# Fitting an antibody to a Streptomyces winged-helix domain

A surface made of alanine, glycine, serine and proline offers an antibody few long side chains to grip. A binder has to fit closely against small nonpolar groups and find partners for exposed backbone, while accommodating any charges nearby. This was the problem posed by a winged-helix domain-containing protein from Streptomyces, where the site covered helical surface, a short loop and neighboring strands.

Target sequence: EPEPEPEPEPEPEVTPGAGGMRLIPDREEGMGVEVLTPDYRRIMEIVAKASGPVMAKDVALALGRENTPAKVEPVRGQLRKLSDRGWLTRTGSGRYLPR

Starting antibody Fv: VH: QVQLVQSGAEVKKPGSSVKVSCKASGGTFSDYGISWVRQAPGQGLEWMGGIIPIFGVPNYAQKFQGRVTITADESTSTAYMELSSLRSEDTAVYYCARKDEEHFGAYAFAIWGQGTMVTVSS VL: DIQMTQSPSTLSASVGDRVTITCRASQSINGDLAWYQQKPGKAPKLLIYKASNLQSGVPSRFSGSGSGTEFTLTISSLQPDDFATYYCQQQFDSPLTFGGGTKVEIK

Backbone model:
Amino acid sequence: EPEPEPEPEPEPEVTPGAGGMRLIPDREEGMGVEVLTPDYRRIMEIVAKASGPVMAKDVALALGRENTPAKVEPVRGQLRKLSDRGWLTRTGSGRYLPR
Amino acid sequence: QVQLVQSGAEVKKPGSSVKVSCKASGGTFSDYGISWVRQAPGQGLEWMGGIIPIFGVPNYAQKFQGRVTITADESTSTAYMELSSLRSEDTAVYYCARKDEEHFGAYAFAIWGQGTMVTVSS
Amino acid sequence: DIQMTQSPSTLSASVGDRVTITCRASQSINGDLAWYQQKPGKAPKLLIYKASNLQSGVPSRFSGSGSGTEFTLTISSLQPDDFATYYCQQQFDSPLTFGGGTKVEIK
Repeated sequence: EPEPEPEPEPEPEVTPGAGGMRLIPDREEGMGVEVLTPDYRRIMEIVAKASGPVMAKDVALALGRENTPAKVEPVRGQLRKLSDRGWLTRTGSGRYLPR
Repeated sequence: QVQLVQSGAEVKKPGSSVKVSCKASGGTFSDYGISWVRQAPGQGLEWMGGIIPIFGVPNYAQKFQGRVTITADESTSTAYMELSSLRSEDTAVYYCARKDEEHFGAYAFAIWGQGTMVTVSS
Repeated sequence: DIQMTQSPSTLSASVGDRVTITCRASQSINGDLAWYQQKPGKAPKLLIYKASNLQSGVPSRFSGSGSGTEFTLTISSLQPDDFATYYCQQQFDSPLTFGGGTKVEIK
């Protein structure tokens, strides 16, 4: 089986017109998902519409990816970044929910 | 506003399986997670698991892992819960439930099916 | 699993009383807690989401408070329609566990 597609580009990617800002800014009061790139907005929407906290594999499948480690790991990286920057909370079971 | 309508009551023998349906109408089905909750007579509520229909990946409470299968059919806007190896302790009302569309980031079950009584007796 | 302990299990009260029901989580669930009302033969009805937010169509005599591990549901002036069983549910982590319920009965 061919190698999976590479992970999304690592930081520090920038938002167009953002003057060097990261693709995922640290969340501040009053910021909505509109400040995120379309890919990250879609992830936030998927998490928000679930019936509870979700695992990376759930989000990867929602994005149309196969449920294999190689296809899921880039999404897990995106979820970790969203969590690290205040958009999501990561639970003790490794699930994510909106902060 | 979404409505959830469940299949009718069932009487089952120990060791058999039951499959309960939950049909959604009047709103969005595929994008929203649906959970299954049961309640034995005179007892409290117990979350069994859920699924996001468009992606077909269920999440189960550990207690039911291996006996419960939760699926969804987008073409009919219907979710299913199948419980196998039934015991008398599985006699309960089984509910499907989900969040409403209004409260971003809140998972509370605003919308419930009417419940399906499953009686397991020899 | 996050255990939810509800107290009291049964409460006797009169119309007009202030009623307080407590729910405790075995670990912090931040504010990810819902309260439901259930009457015999009916599905549960959502009252409060995210600990303190009143669901649309629920009378304002219902209120919720708390965060972390300790939460309360308060009915400021009990009405005849409020005699029912009340459940809390945490939605912070899977499985989405319920409290054991509190039955509110006529004194």

All structures and outcomes here came from computational prediction, and none was confirmed by experiment.

Antibody residues are marked VH or VL and numbered sequentially along each chain; unmarked residues belong to the target. At the start, VH lay against the target's V47–P53 stretch and the helix bearing L61 and A62, while VL met the strands around T91 and L97. Each design was compared with the parent sequence, meaning the best one found up to that point.

## 1. VH F55W

VH F55W was predicted to bind better and became the parent sequence. In CDR-H2, tryptophan packed against target L61 and A62, just as phenylalanine had. Its larger ring may have covered this nonpolar patch more fully, although a new contact elsewhere, between VL D32 and target L97, could also have contributed.

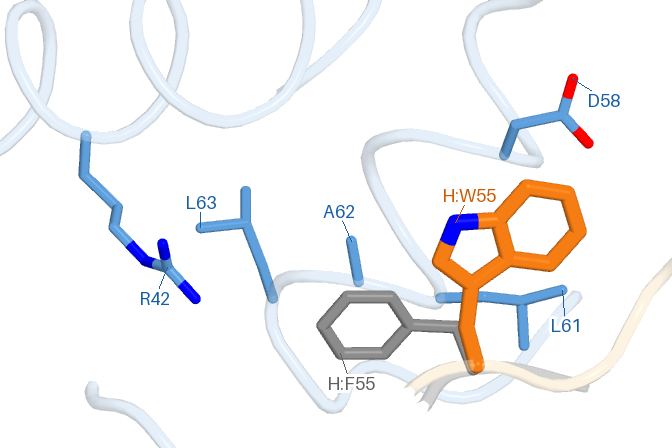
VH F55W near target L61 and A62, with the old side chain in gray, the new one in orange and target residues in blue. Dashes in these pictures mark polar contacts in a single prediction; some don't hold up in repeat predictions, and the text doesn't count them.

## 2. VH W55R + V57I

VH W55R + V57I was superior by the score, and both substitutions were carried forward. Arginine gave up the L61 contact but hydrogen-bonded to the backbone of target A62 and lay against A62 and G64. Arginine suits helix ends, where carbonyls often lack partners. Isoleucine extended valine's contact with L61 to D58 and A62.

Nearby, VH I51 gained a backbone hydrogen bond to target S51, and VH I52 reached V54 and D58. The loop appeared better seated, but neither substitution could be credited alone.

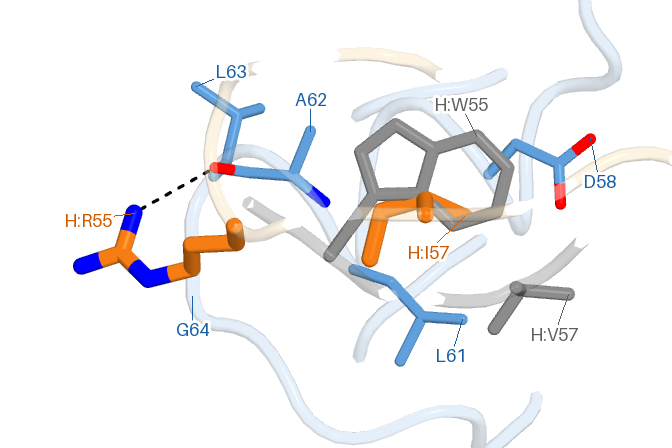
VH W55R + V57I near target D58, L61, A62 and G64.

## 3. VH Y32H

VH Y32H was less likely to bind, by the model, and was dropped. Both rings rested on target K49 from CDR-H1, so the contacts did not explain the decline. Tyrosine may simply have offered a broader surface to the lysine's hydrocarbon stem.

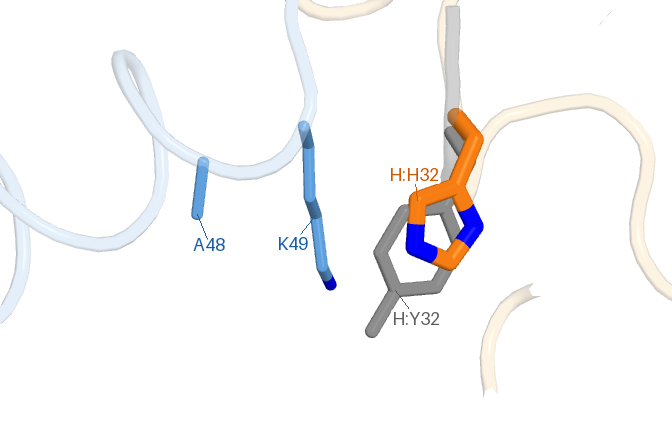
VH Y32H beside target A48 and K49.

## 4. VH G33R + F109Y

VH G33R + F109Y was far inferior by the score, and the parent sequence stayed. No reliable complex was predicted. VH G33 had shared a backbone hydrogen bond with target K49, while VH F109 in CDR-H3 had only grazed S51. Arginine may have crowded a close backbone approach, though this pair could not establish which substitution was responsible.

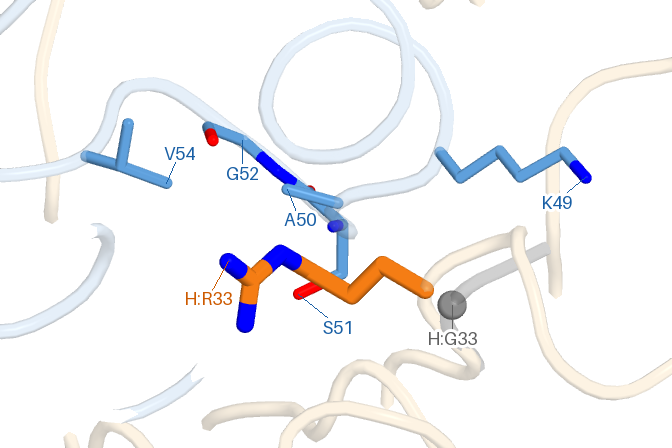
VH G33R laid onto the parent sequence's pose, near target K49, A50 and S51.

## 5. VH Y107H

VH Y107H was predicted to bind much worse and was discarded. The CDR-H3 tyrosine had hydrogen-bonded to the backbone of target V47 and G52 and packed against G52, P53, L97 and P98. Histidine kept the V47 bond but lost the G52 bond and the P53 contact. In CDR-H2, VH I54 left I46 and VH R55 lost its bond to A62. The shorter ring probably could not bridge loop and strand as fully.

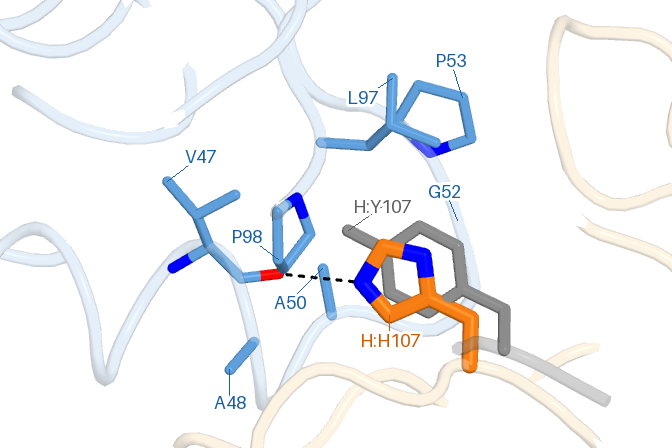
VH Y107H among target V47, G52, P53, L97 and P98.

## 6. VH N59W

VH N59W scored about level with the parent sequence and was not adopted. Asparagine in CDR-H2 had scarcely reached target P53, whereas tryptophan covered S51, G52 and P53, and VH Y107 also met S51. However, VH I51 lost its bond to S51, and VH I52 left V54 and D58. The new packing seemed to be paid for with existing contacts.

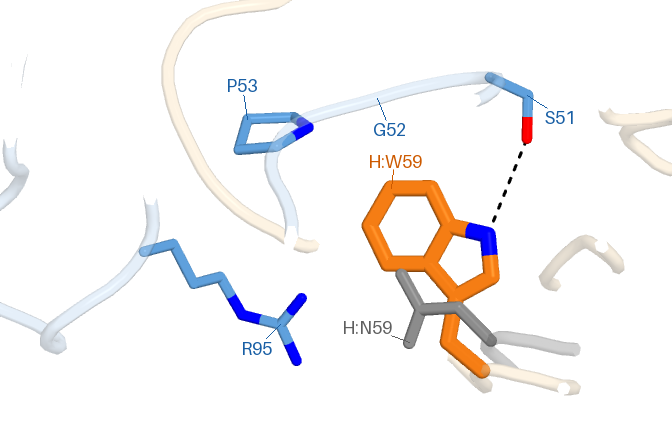
VH N59W beside target S51, G52 and P53.

## 7. VH P53D

VH P53D left predicted binding essentially unchanged, so proline stayed. It had packed on target K49, while aspartate only brushed A62. The backbone bond from VH G33 to K49 disappeared, as did VH I54's contacts with I46 and A62. A new backbone bond between VH I52 and target S51 may have compensated.

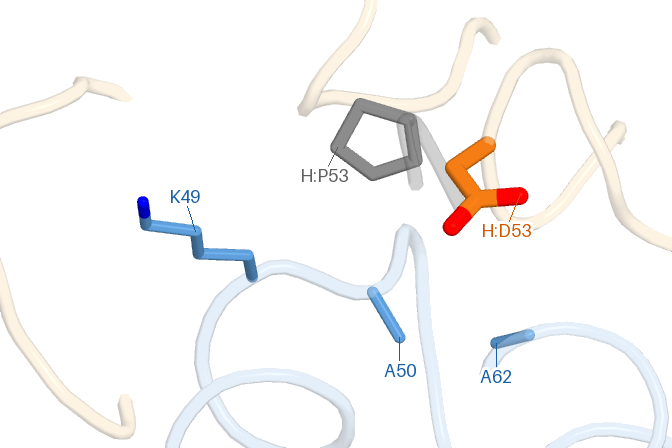
VH P53D near target K49, A50 and A62.

## 8. VH S35R + VL S94N

VH S35R + VL S94N was far less likely to bind, by the model, and neither substitution was kept. Where VH S35 had hardly met target S51, arginine packed on it and bonded to the backbone of A50 and S51. VL N94 rested on R95 as serine had, and VH F104 gained E45.

VH I51 and VH I52 lost the same contacts as in design 6. Since that design had held level, these losses alone did not explain the drop. Burying arginine's charge was one possible additional cost.

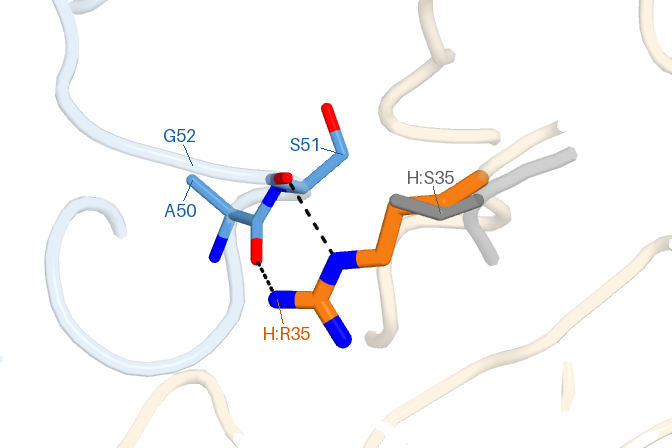
VH S35R beside target A50, S51 and G52.

## 9. VH G33P

VH G33P was predicted to bind far worse and was set aside. The model could not place the antibody with confidence. Proline lacks an amide hydrogen and restricts backbone angles, and either property, or the ring's bulk, could have spoiled the close approach that glycine made to target K49.

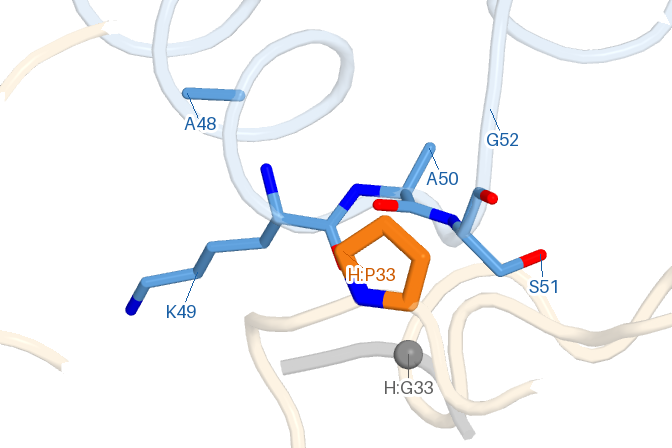
VH G33P laid onto the parent sequence's pose, near target K49, A50 and S51.

## 10. VL F92D

VL F92D was greatly inferior by the score and was rejected. Phenylalanine in CDR-L3 had lain across target T89, T91 and L97; with aspartate, no dependable binding arrangement emerged. Threonine methyl groups and leucine suit a nonpolar ring, and probably offered little compensation for stripping water from a carboxylate.

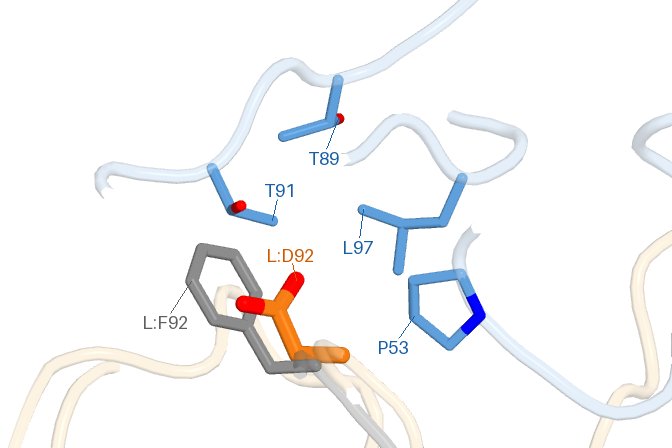
VL F92D laid onto the parent sequence's pose, near target T89, T91 and L97.

## 11. VH Y107L

VH Y107L was much less likely to bind, by the model, so tyrosine remained. Leucine still packed on target G52, P53 and L97, but lost P98 and could not hydrogen-bond to V47 or G52. New contacts from VH S35 to the S51 backbone and from VL L96 to P53 did not make up the difference. Together with histidine, this suggested a need for both tyrosine's reach and its hydroxyl.

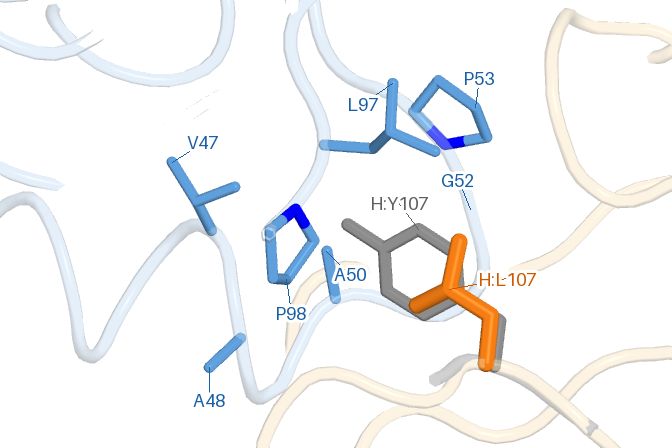
VH Y107L among target V47, G52, P53, L97 and P98.

## 12. VH I52E + VL D93Y

VH I52E + VL D93Y was predicted to bind much worse, gave no trustworthy complex and was dropped. VH I52 had packed against target A50, V54 and D58, so glutamate would have brought negative charge to a partly nonpolar patch beside another acid. VL D93 had touched T91 and hydrogen-bonded to S93, an arrangement that bulky tyrosine might have disrupted. Either substitution could have caused the decline.

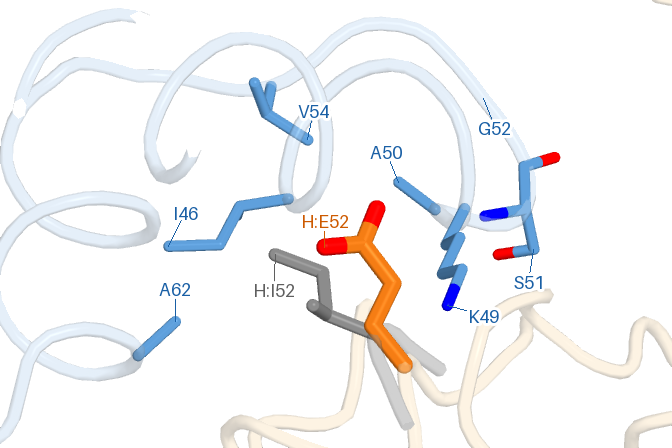
VH I52E laid onto the parent sequence's pose, near target A50, S51 and V54.

## 13. VL D32Y

VL D32Y was predicted to bind better and became the parent sequence. Aspartate in CDR-L1 had made only marginal contact with target L97. Tyrosine packed on T89 and L97 and hydrogen-bonded to T89 and the P98 backbone. A ring with a polar tip plausibly suited this mixed strand surface better than a short acid.

Elsewhere, VL K50 gained a bond to the R99 backbone and VH Y107 added packing on A50 and S51, while VH F104 left A48.

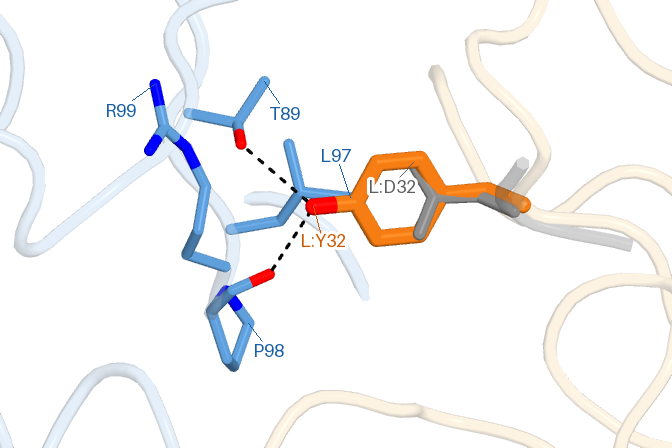
VL D32Y beside target T89, L97, P98 and R99.

## 14. VH I57G

VH I57G was far inferior by the score, and isoleucine was retained. Its packing on target D58, L61 and A62 vanished, with glycine making no lasting contact. VH R55 also lost its bond and packing to A62, although it no longer sat near the like charge of R42. Isoleucine apparently both covered the helix and helped position its neighbor.

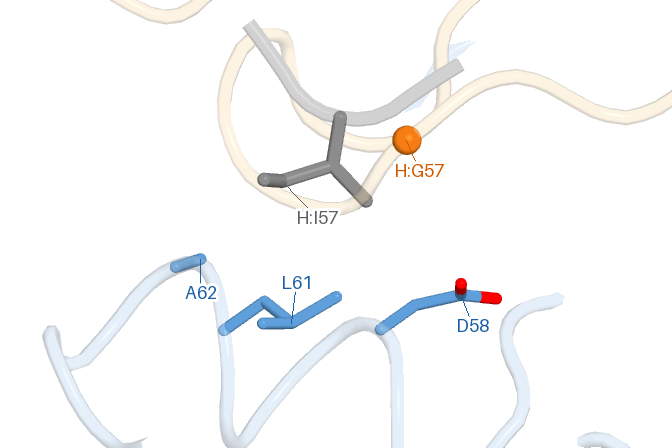
VH I57G opposite target D58, L61 and A62.

## 15. VH G105Y + VL Q91W

VH G105Y + VL Q91W was far less likely to bind, by the model, and was not kept. In CDR-H3, glycine had skimmed target P98 and R99, but tyrosine found no stable partner. In CDR-L3, tryptophan packed on S51 and G52, replacing glutamine's faint contacts with P53 and L97.

VH D31 gained a salt bridge to R42 but approached the like charge of E45, and VH R55 moved away from R42. Hydrogen bonds from VH I51 to S51 and from VH Y107 to V47 were lost. The added bulk may have shifted the interface, though the two effects were not separated.

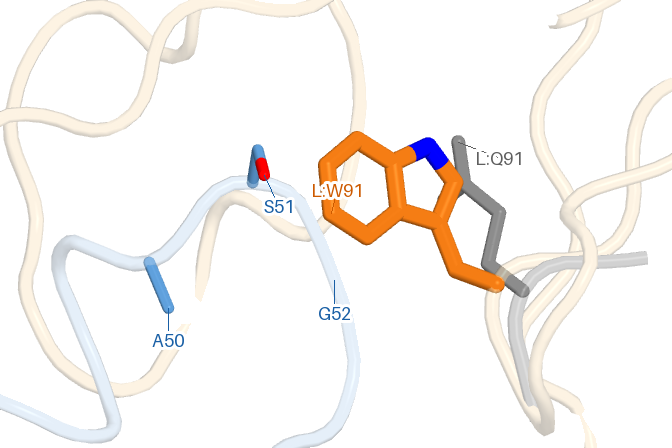
VL Q91W beside target A50, S51 and G52.

## 16. VL F92H

VL F92H was predicted to bind worse, leaving the parent sequence in place. By this stage phenylalanine packed only on target T91, and histidine did the same, so the contacts gave no clear reason. The aspartate and histidine results were both consistent with a preference for a nonpolar side chain.

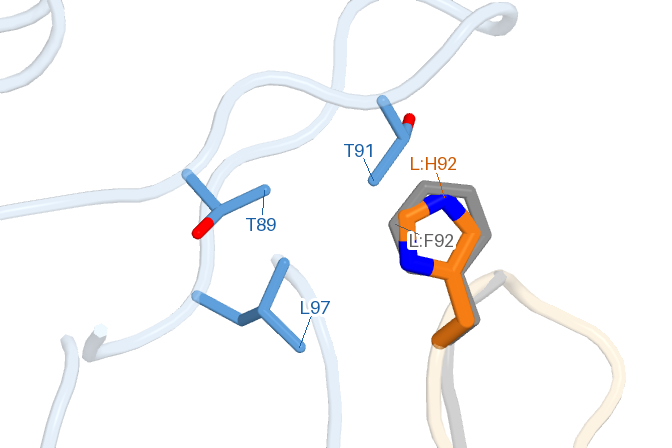
VL F92H near target T89, T91 and L97.

## 17. VH G33S

VH G33S was much inferior by the score, so glycine stayed. Serine preserved the backbone bond to target K49, added bonds to the K49 and S51 backbone, and packed on A50 and S51, while VH I51 lost its bond to S51. The extra contacts thus did not signal a better fit. Given the arginine and proline designs, this position probably needed glycine's small size or backbone freedom.

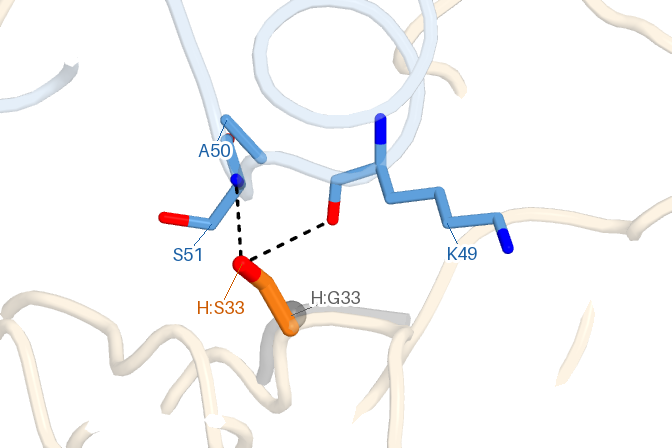
VH G33S beside target K49, A50 and S51.

## 18. VH K99Y + VL D93N

VH K99Y + VL D93N was predicted to bind far worse and was discarded, with no confident placement on the target. VH K99, at the base of CDR-H3, had hydrogen-bonded to the backbone of target A48. VL D93 had touched T91, bonded to S93 and, in this parent sequence, formed a salt bridge with R95. Neutral asparagine could not keep that bridge, and tyrosine might not have replaced the lysine's bond, but their separate costs remained unknown.

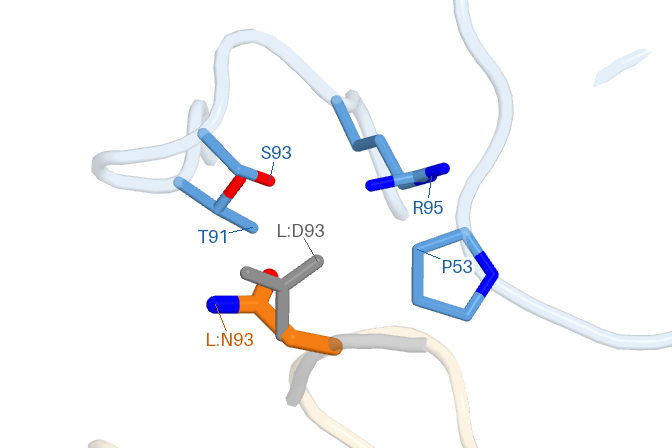
VL D93N laid onto the parent sequence's pose, near target T91, S93 and R95.

## What the predictions favored at this site

The best sequence was design 13, which differed from the start by VH F55R + VH V57I + VL D32Y. It was predicted to bind far better than the starting antibody, with a confidently modelled interface.

Final Fv: VH: QVQLVQSGAEVKKPGSSVKVSCKASGGTFSDYGISWVRQAPGQGLEWMGGIIPIRGIPNYAQKFQGRVTITADESTSTAYMELSSLRSEDTAVYYCARKDEEHFGAYAFAIWGQGTMVTVSS VL: DIQMTQSPSTLSASVGDRVTITCRASQSINGYLAWYQQKPGKAPKLLIYKASNLQSGVPSRFSGSGSGTEFTLTISSLQPDDFATYYCQQQFDSPLTFGGGTKVEIK

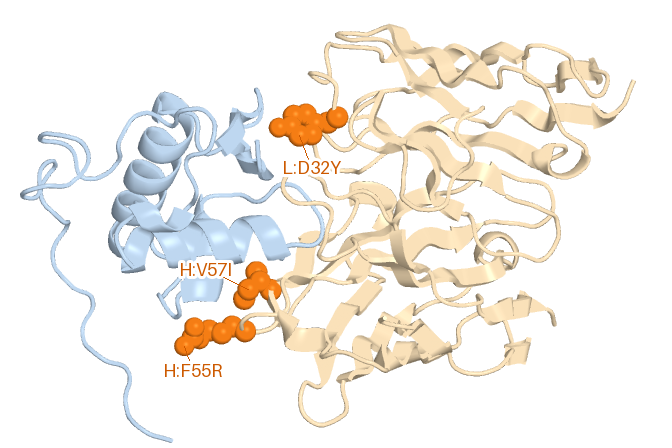
The final complex, with the target in pale blue, the antibody in pale orange and side chains that differ from the start as orange spheres.

Around the target's V47–P53 stretch, the predictions favored glycine at VH 33 for a close backbone approach, tyrosine at VH 32 against K49, and tyrosine at VH 107 to bond to backbone while spanning P53, L97 and P98. On the helix, they favored isoleucine at VH 57, paired with arginine at VH 55 reaching the A62 backbone. On the strands, they favored tyrosine at VL 32 for combined packing and hydrogen bonding, and nonpolar phenylalanine at VL 92. VH I52, VH K99 and VL D93 also supported the modelled interface, but were changed only in pairs, so the evidence for keeping them was weaker.

The predictions argued against any side chain at VH 33, smaller replacements for the contacting aromatics or VH I57, and polar groups at VL 92. Extra bulk against target S51 and G52 never improved a design, even when it added contacts. The favored binder kept its close fit to that loop and extended its hold on the helix and strands to either side.